Step-by-step notebook: a nanobody against a PASTA domain-containing protein from Pseudonocardia

The most distinctive residue of the site is a phenylalanine, the only one in the target's sequence. It sits in a loop beside a glutamate, with a helix rich in glutamine nearby and two aspartates within the same site. The target is a PASTA domain-containing protein from Pseudonocardia; the binder is a nanobody. The structures and the outcomes below were all computed, not measured, so every statement about binding is a prediction, and "by the score" means a computed ranking. Numbering runs sequentially along each chain shown.

Target sequence: MPRRRIALALLAVAGIAGCASSGPTWTMPDVVGQNLQAAQDAVQQPTGFEVRVTTRDLSGADRTQVEDVEWRVCTQTPEPGAEITRESMVDLGVVRQAEDC

Starting nanobody: QVQLVESGGGLVQAGGSLRLSCAASGFIFSTSLMGWYRQAPGKEREFVAAIWRSGDRTYYADSVKGRFTISRDNAKNTVYLQMNSLKPEDTAVYYCAVLEFDGSGRSLKAPYWGQGTQVTVSS

Predicted structure:
């Protein structure tokens, strides 16, 4: 079996590393108490839809949020004021408007 | 599997217009949140426009607002980007994306992207 070596092939790695610029950062808004549409807009519009938002039905019934205005945010991750980036995943815990958190 | 195929790109003079199309398959298109992004050489991909499932709600980046119009035809599983009053700074590869598959409220961790279509605006 050939082998070998290899060795300096690793060095070519020193190659021309392009400058990968850091992505932009944003500040997580306070969205608890807002309807889900307003909350998603508050995160996604300023960030150009680069920060992902997920939601979770806090009732445990795993209901689909078809009409966002009919849902209300009870919890958020990360907390207001936290730094978020395009690698962040925002999680909103939601209930229907008439339900208690 | 999710497939997004962009078309309609090309070379156009400043002030001109192009209409991009994105044919979608592999998911329930009529309930999806769709968008357009673009990437110029050496720059990060940036948001252009988004459209909600019924098409009655849209959002645009400030740099294209008033010049670009996103639309969708749910019967044809297609999303469009009408680009008017084009400027050299609009030169980029334009990508179609699906941002949310259904009304579950669970956004994708990363969008599914098409292969892109080149738009070149000459001065």

This starting design was the first baseline. Its model gave no reliable placement on the target, so its contacts could not be read.

1. The substitution was Ser107Gln, in CDR3. By the score it was level with the baseline, which stayed as it was. Glutamine is longer than serine and still polar, but neither model placed the binder reliably, so no contact could be compared and the result says little about this position.

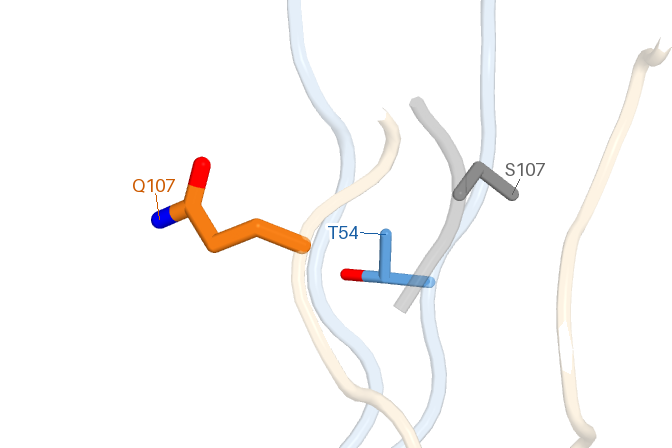
Close-up of Ser107Gln, the old binder laid onto the new pose, with target residue Thr54 drawn; the old side chain is gray, the new one orange and the target's residue blue. Dashes in these pictures mark polar contacts in a single prediction; some don't hold up in repeat predictions, and the text doesn't count them.

2. Three substitutions were combined: Tyr59Asn in CDR2, with Ser107Gln and Leu108Glu in CDR3. The variant was inferior by the score, and the baseline was kept. Ser107Gln had been neutral alone, so suspicion falls on the other two or on the combination. Leu108Glu may have suffered from putting a negative charge near an acidic site, but without a reliable pose the contacts cannot confirm it.

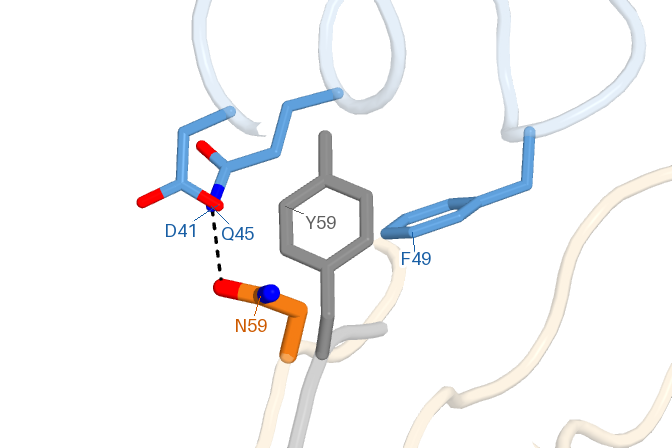
Close-up of Tyr59Asn, with target residues Asp41, Gln45 and Phe49 drawn.

3. This step joined Trp52Arg in CDR2 to Ser104Tyr and Ser107Gln in CDR3. It was superior by the score, and all three substitutions entered the baseline. The binder now had a readable pose, in which its Arg52 formed a salt bridge with the target's Asp41 and a hydrogen bond to Gln44. Tyr104 and Gln107 held no lasting contact. A positive charge facing Asp41 is a plausible reason for the predicted gain, though the three changes were not separated.

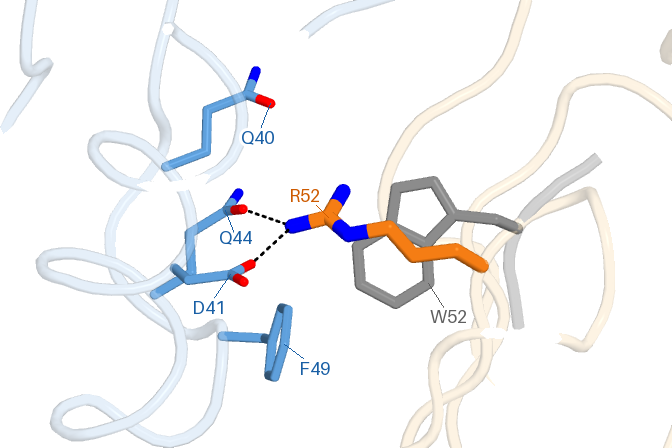
Close-up of Trp52Arg, with target residues Gln40, Asp41, Gln44 and Phe49 drawn.

4. Leu33Gly in CDR1 was tried with Arg53Tyr and Tyr59Lys in CDR2. The result was far inferior by the score, and the baseline stood. There, Leu33 had packed against the target's Phe49, Arg53 had hydrogen-bonded to the backbone of Val66, and Tyr59 had hydrogen-bonded to Asp41 while packing on Asp41, Gln45 and Phe49. The variant had no reliable pose. Losing nonpolar and aromatic surface around Phe49 probably hurt, but the shares of the three cannot be told apart.

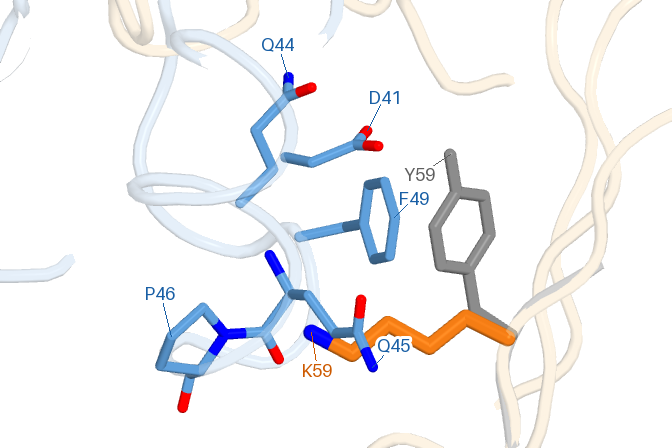
Close-up of Tyr59Lys, the variant laid onto the earlier design's pose, with target residues Asp41, Gln44, Gln45, Pro46 and Phe49 drawn.

5. Asp56Ser, in CDR2, was made alone. By the score it was superior, and Ser56 joined the baseline. Neither the aspartate nor the serine kept a lasting contact with the target, so the contacts do not explain the improvement. Removing a negative charge from a binder that faces several acids may have helped at a distance, but that is only a possibility.

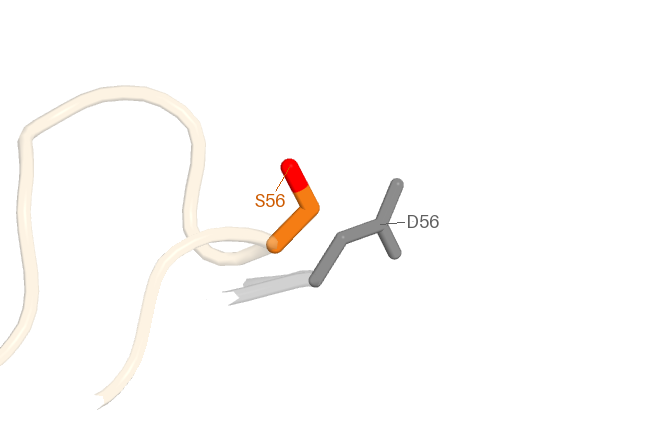
Close-up of Asp56Ser, with no target residue close enough to be drawn.

6. Phe29Ser in CDR1 was paired with Pro111Ile in CDR3. The pair was superior by the score and was carried forward. Position 29 made no lasting contact before or after, while Ile111 only grazed the target's Glu50. The whole pose moved, however. Phe101 now packed on Phe49, Arg57 hydrogen-bonded to Gln37, and the backbone of Tyr60 hydrogen-bonded to Gln45. In exchange, Ala50 lost its packing on Phe49, Arg57 its salt bridge with Asp68, and Glu100 its hydrogen bond to Gln44. The new aromatic contact with Phe49 may account for part of the gain; neither substitution can be credited separately.

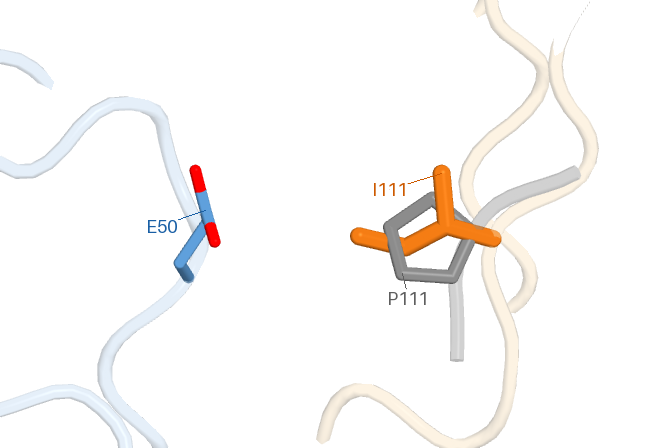
Close-up of Pro111Ile, the old binder laid onto the new pose, with target residue Glu50 drawn.

7. Tyr59Pro in CDR2 was combined with Tyr104Phe and Leu108Asn in CDR3. By the score the variant was inferior, leaving the baseline unchanged. Pro59 still packed on the target's Gln45 and Phe49 but no longer on Asp41. Phe104 kept tyrosine's packing on Thr64 and Val66. At 108, a backbone hydrogen bond to the target's Arg52 gave way to one from the asparagine side chain to the backbone of Phe49. The hydrogen bonds of Arg57 to Gln37 and of Tyr60's backbone to Gln45 also vanished. Proline's smaller, non-aromatic surface may have weakened the CDR2 side, though the cause was not isolated.

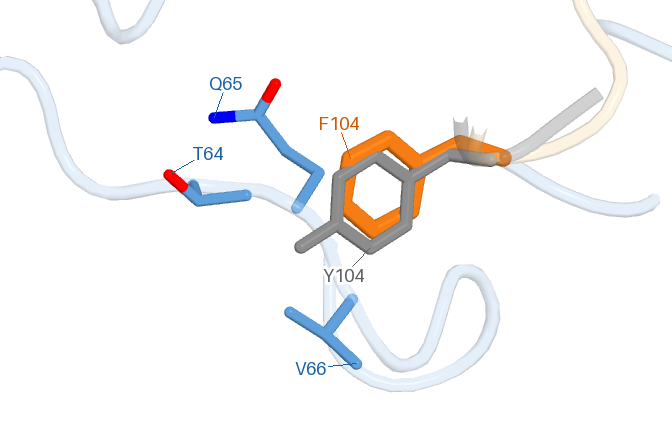
Close-up of Tyr104Phe, with target residues Thr64, Gln65 and Val66 drawn.

8. Two CDR3 substitutions came together, Arg106Pro and Leu108Tyr. The variant was far inferior by the score and was not kept. In the baseline, Arg106 made a salt bridge with the target's Asp68, side-chain hydrogen bonds to Gln40 and to the backbone of Gln65, and packing on Gln40, Val53 and Thr55. Its backbone also bonded to Gln44 and to the backbone of Val53. Pro106 retained only packing on Gln40 and Val53. Tyr108 touched Phe49 and Arg52 weakly, in place of leucine's backbone hydrogen bond to Arg52. Phe101's packing on Phe49 and Gly105's backbone hydrogen bond to Gln40 were lost too. Proline has no charge to offer Asp68, a likely contributor to the large predicted loss.

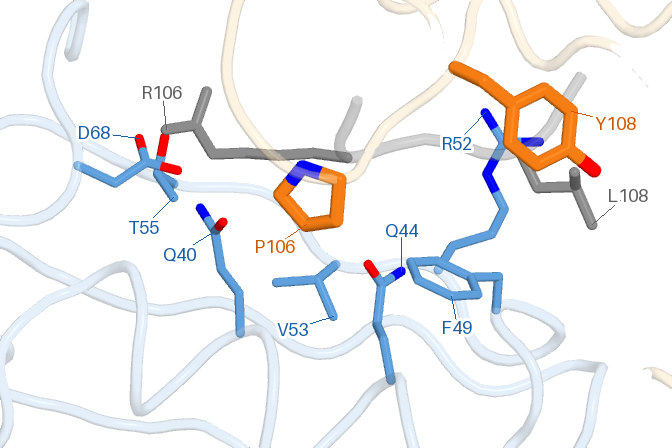
Close-up of Arg106Pro and Leu108Tyr, with target residues Gln40, Gln44, Phe49, Arg52, Val53, Thr55 and Asp68 drawn.

9. Tyr59Ile in CDR2 was tested with Phe101Tyr and Gly105Tyr in CDR3. It was inferior by the score, so the baseline held. The contacts were rearranged rather than simply lost. Tyr101 exchanged packing on the target's Phe49 for a hydrogen bond to Gln40. Tyr105 packed on Arg52, Thr54 and Met89 and paired backbone to backbone with Val53, and Ile59 kept Gln45 and Phe49 but not Asp41. In the shifted pose, Gln107 bonded to the backbone of Glu50, and Leu108 packed on Phe49 and paired with its backbone. Leu33 and Phe47 let go of Phe49, however, and Arg57 lost its hydrogen bond to Gln37. The new contacts apparently did not repay that loss of nonpolar cover.

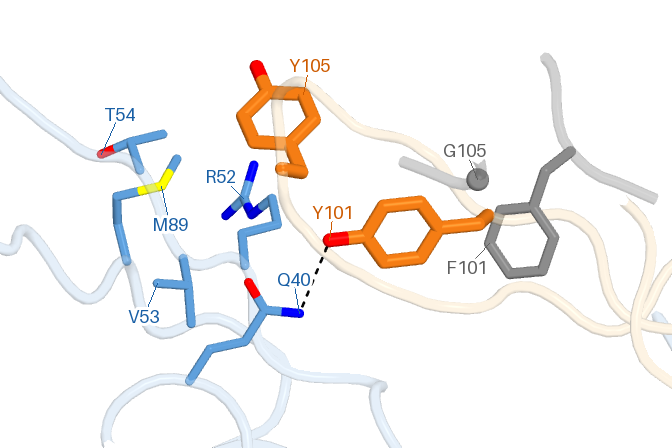
Close-up of Gly105Tyr and Phe101Tyr, the old binder laid onto the new pose, with target residues Gln40, Arg52, Val53, Thr54 and Met89 drawn.

10. Here Arg57Lys in CDR2 accompanied Phe101Trp and Arg106Gln in CDR3. By the score this was far inferior, and nothing was carried forward. Arg57 had held the target's Asp41 by a salt bridge and Gln37 by packing and a hydrogen bond; Phe101 had packed on Phe49; Arg106 had made the broad set of contacts described in step 8. None could be read in the variant, which lacked a reliable pose. Glutamine cannot supply the charge that Arg106 offered Asp68, which may be part of the reason.

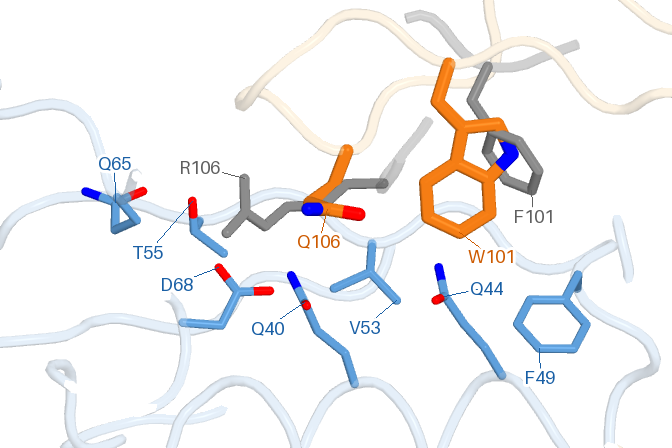
Close-up of Arg106Gln and Phe101Trp, with target residues Gln40, Gln44, Phe49, Val53, Thr55, Gln65 and Asp68 drawn.

11. Leu99Phe, in CDR3, was a single substitution. It was far inferior by the score, and the baseline kept its leucine. Leu99 had made only light contact with the target's Gly48 and Phe49, whereas Phe99 packed on Phe49 and Glu50. Yet Arg106 lost its hydrogen bond to Gln40 and its backbone bonds to Gln44 and Val53. The bulkier ring probably disturbed the loop, costing more than its own packing returned.

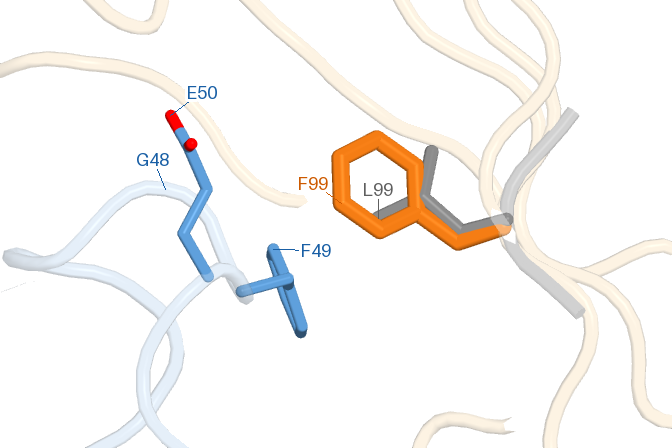
Close-up of Leu99Phe, with target residues Gly48, Phe49 and Glu50 drawn.

12. Leu108Val, also in CDR3, was again made alone. By the score it was superior, and Val108 entered the baseline. Leucine's backbone hydrogen bond to the target's Arg52 disappeared, but valine packed on Glu50. Nearby, Gln107 gained packing on Arg52 and a hydrogen bond to the backbone of Val53, while Phe47 gained packing on Gln45. The smaller side chain may have let its neighbours settle closer.

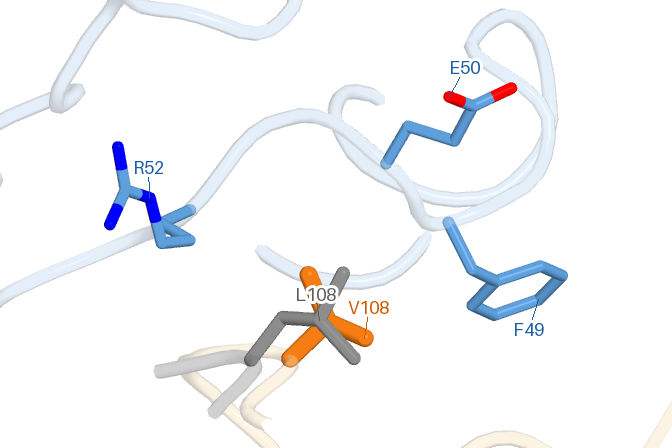
Close-up of Leu108Val, with target residues Phe49, Glu50 and Arg52 drawn.

13. Arg52Ser and Arg57Asn in CDR2 were joined by Tyr104Phe in CDR3. The combination was far inferior by the score, and the baseline was retained. The binder's Arg52 had by then only light contact with the target's Gln40, Gln44 and Phe49, but Arg57 still packed on Gln37 and formed a salt bridge with Asp41. Both replacements lost lasting contact. Phe104 again kept the packing on Thr64 and Val66. The binder's Glu44 gained a salt bridge with Arg86 and packing on Gly23 and Pro24, while Tyr37 lost Gly48, Phe47 lost Gln45 and Tyr59 lost its hydrogen bond to Asp41. Removing positive charge opposite Asp41 is a reasonable partial explanation.

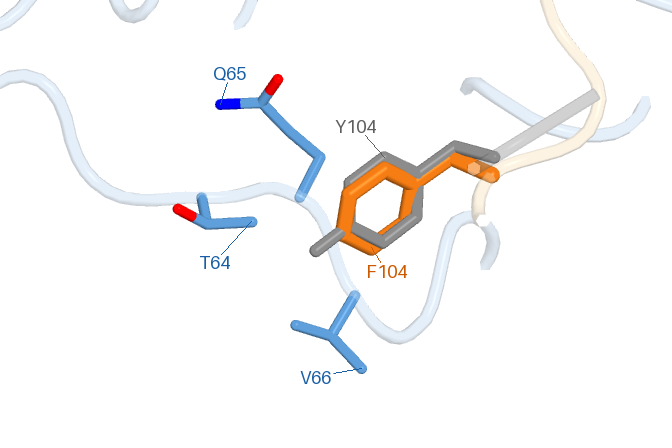
Close-up of Tyr104Phe, with target residues Thr64, Gln65 and Val66 drawn.

14. Ala110Leu, in CDR3, was tried alone. It was inferior by the score, and alanine stayed in the baseline. Neither side chain had a lasting contact with the target. The one recorded loss was Gln107's packing on Met89, too little to explain the result with confidence.

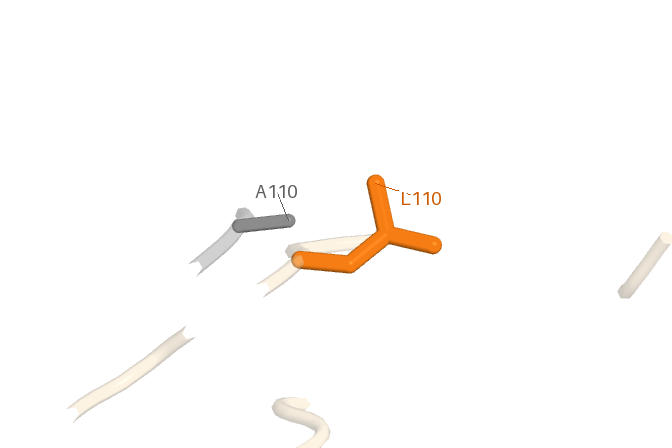
Close-up of Ala110Leu, with no target residue close enough to be drawn.

15. Thr31Tyr in CDR1, Arg53Ser in CDR2 and Ala110Leu in CDR3 were made together. By the score the trio was superior, and all three were carried forward. Tyr31 only brushed the target's Val66; positions 53 and 110 had no lasting contact before or after, and Leu99 lost its packing on Phe49. The contacts therefore do not explain the gain. Since Ala110Leu had been inferior alone, the benefit presumably came from the other changes or from the combination.

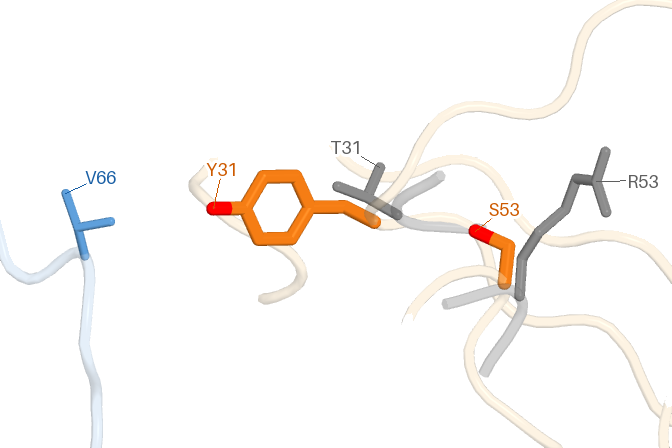
Close-up of Thr31Tyr and Arg53Ser, with target residue Val66 drawn.

16. Ser54Asn, in CDR2, was a lone substitution. It finished level with the baseline by the score, and Ser54 was kept. Both side chains are small to medium and polar, and neither had a lasting contact with the target, which fits the absence of a clear effect.

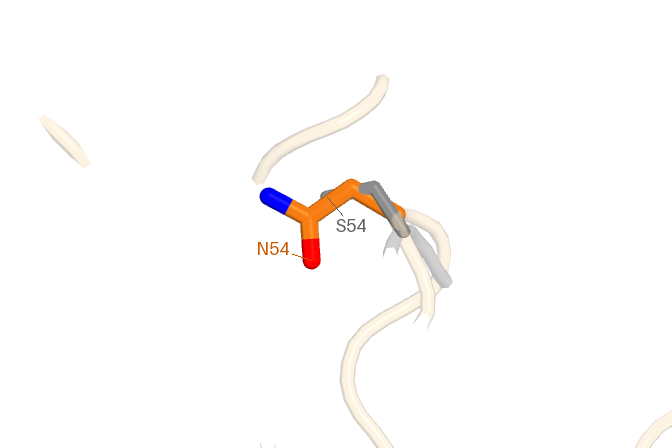
Close-up of Ser54Asn, with no target residue close enough to be drawn.

The overall best was therefore the baseline set in step 15, far superior to the starting design by the score and with a confidently predicted interface.

Final nanobody: QVQLVESGGGLVQAGGSLRLSCAASGFISSYSLMGWYRQAPGKEREFVAAIRSSGSRTYYADSVKGRFTISRDNAKNTVYLQMNSLKPEDTAVYYCAVLEFDGYGRQVKLIYWGQGTQVTVSS

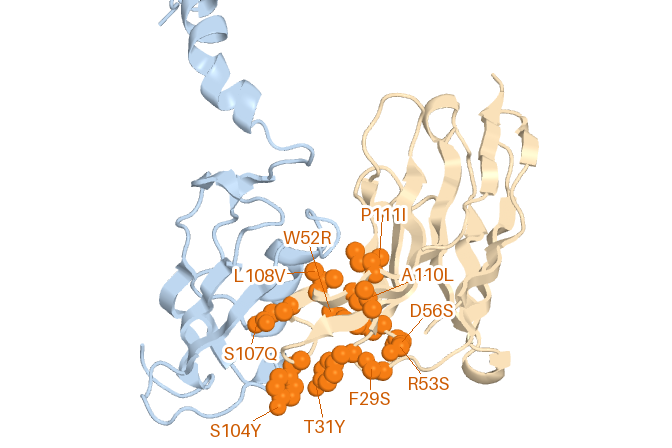
The whole final complex, target pale blue and binder pale orange, with the side chains that differ from the start shown as orange spheres.

What this target wants from a binder, as far as the predictions go, is a nonpolar and aromatic cover over Phe49 flanked by positive charge for Asp41 and Asp68. In the final model Leu33, Phe47, Tyr59 and Phe101 cover Phe49. The predictions favor keeping Tyr59, which also hydrogen-bonds to Asp41: asparagine, lysine, proline and isoleucine there all appeared in losing variants, though always with other changes. Leu33 and Phe101 deserve the same caution, for the same reason.

Arginine is favored at 106, where it reaches Asp68, Gln40, Val53, Thr55 and the backbone of Gln65; proline and glutamine both appeared in far inferior combinations. Arginine is also favored at 57, facing Asp41 and Gln37, although lysine and asparagine were never tested alone. At 104, an aromatic ring suits Thr64 and Val66; phenylalanine kept that packing, so the value of tyrosine's hydroxyl remains open.

Position 108 favors a small nonpolar side chain, with valine over leucine the clearest evidence. Gln107, neutral at first, later served Arg52, Met89 and the backbone of Val53. The predictions advise against a bulky ring at 99, and against judging a substitution by its own contacts alone: Leu99Phe gained packing and still lost, while Asp56Ser improved the design without touching the target.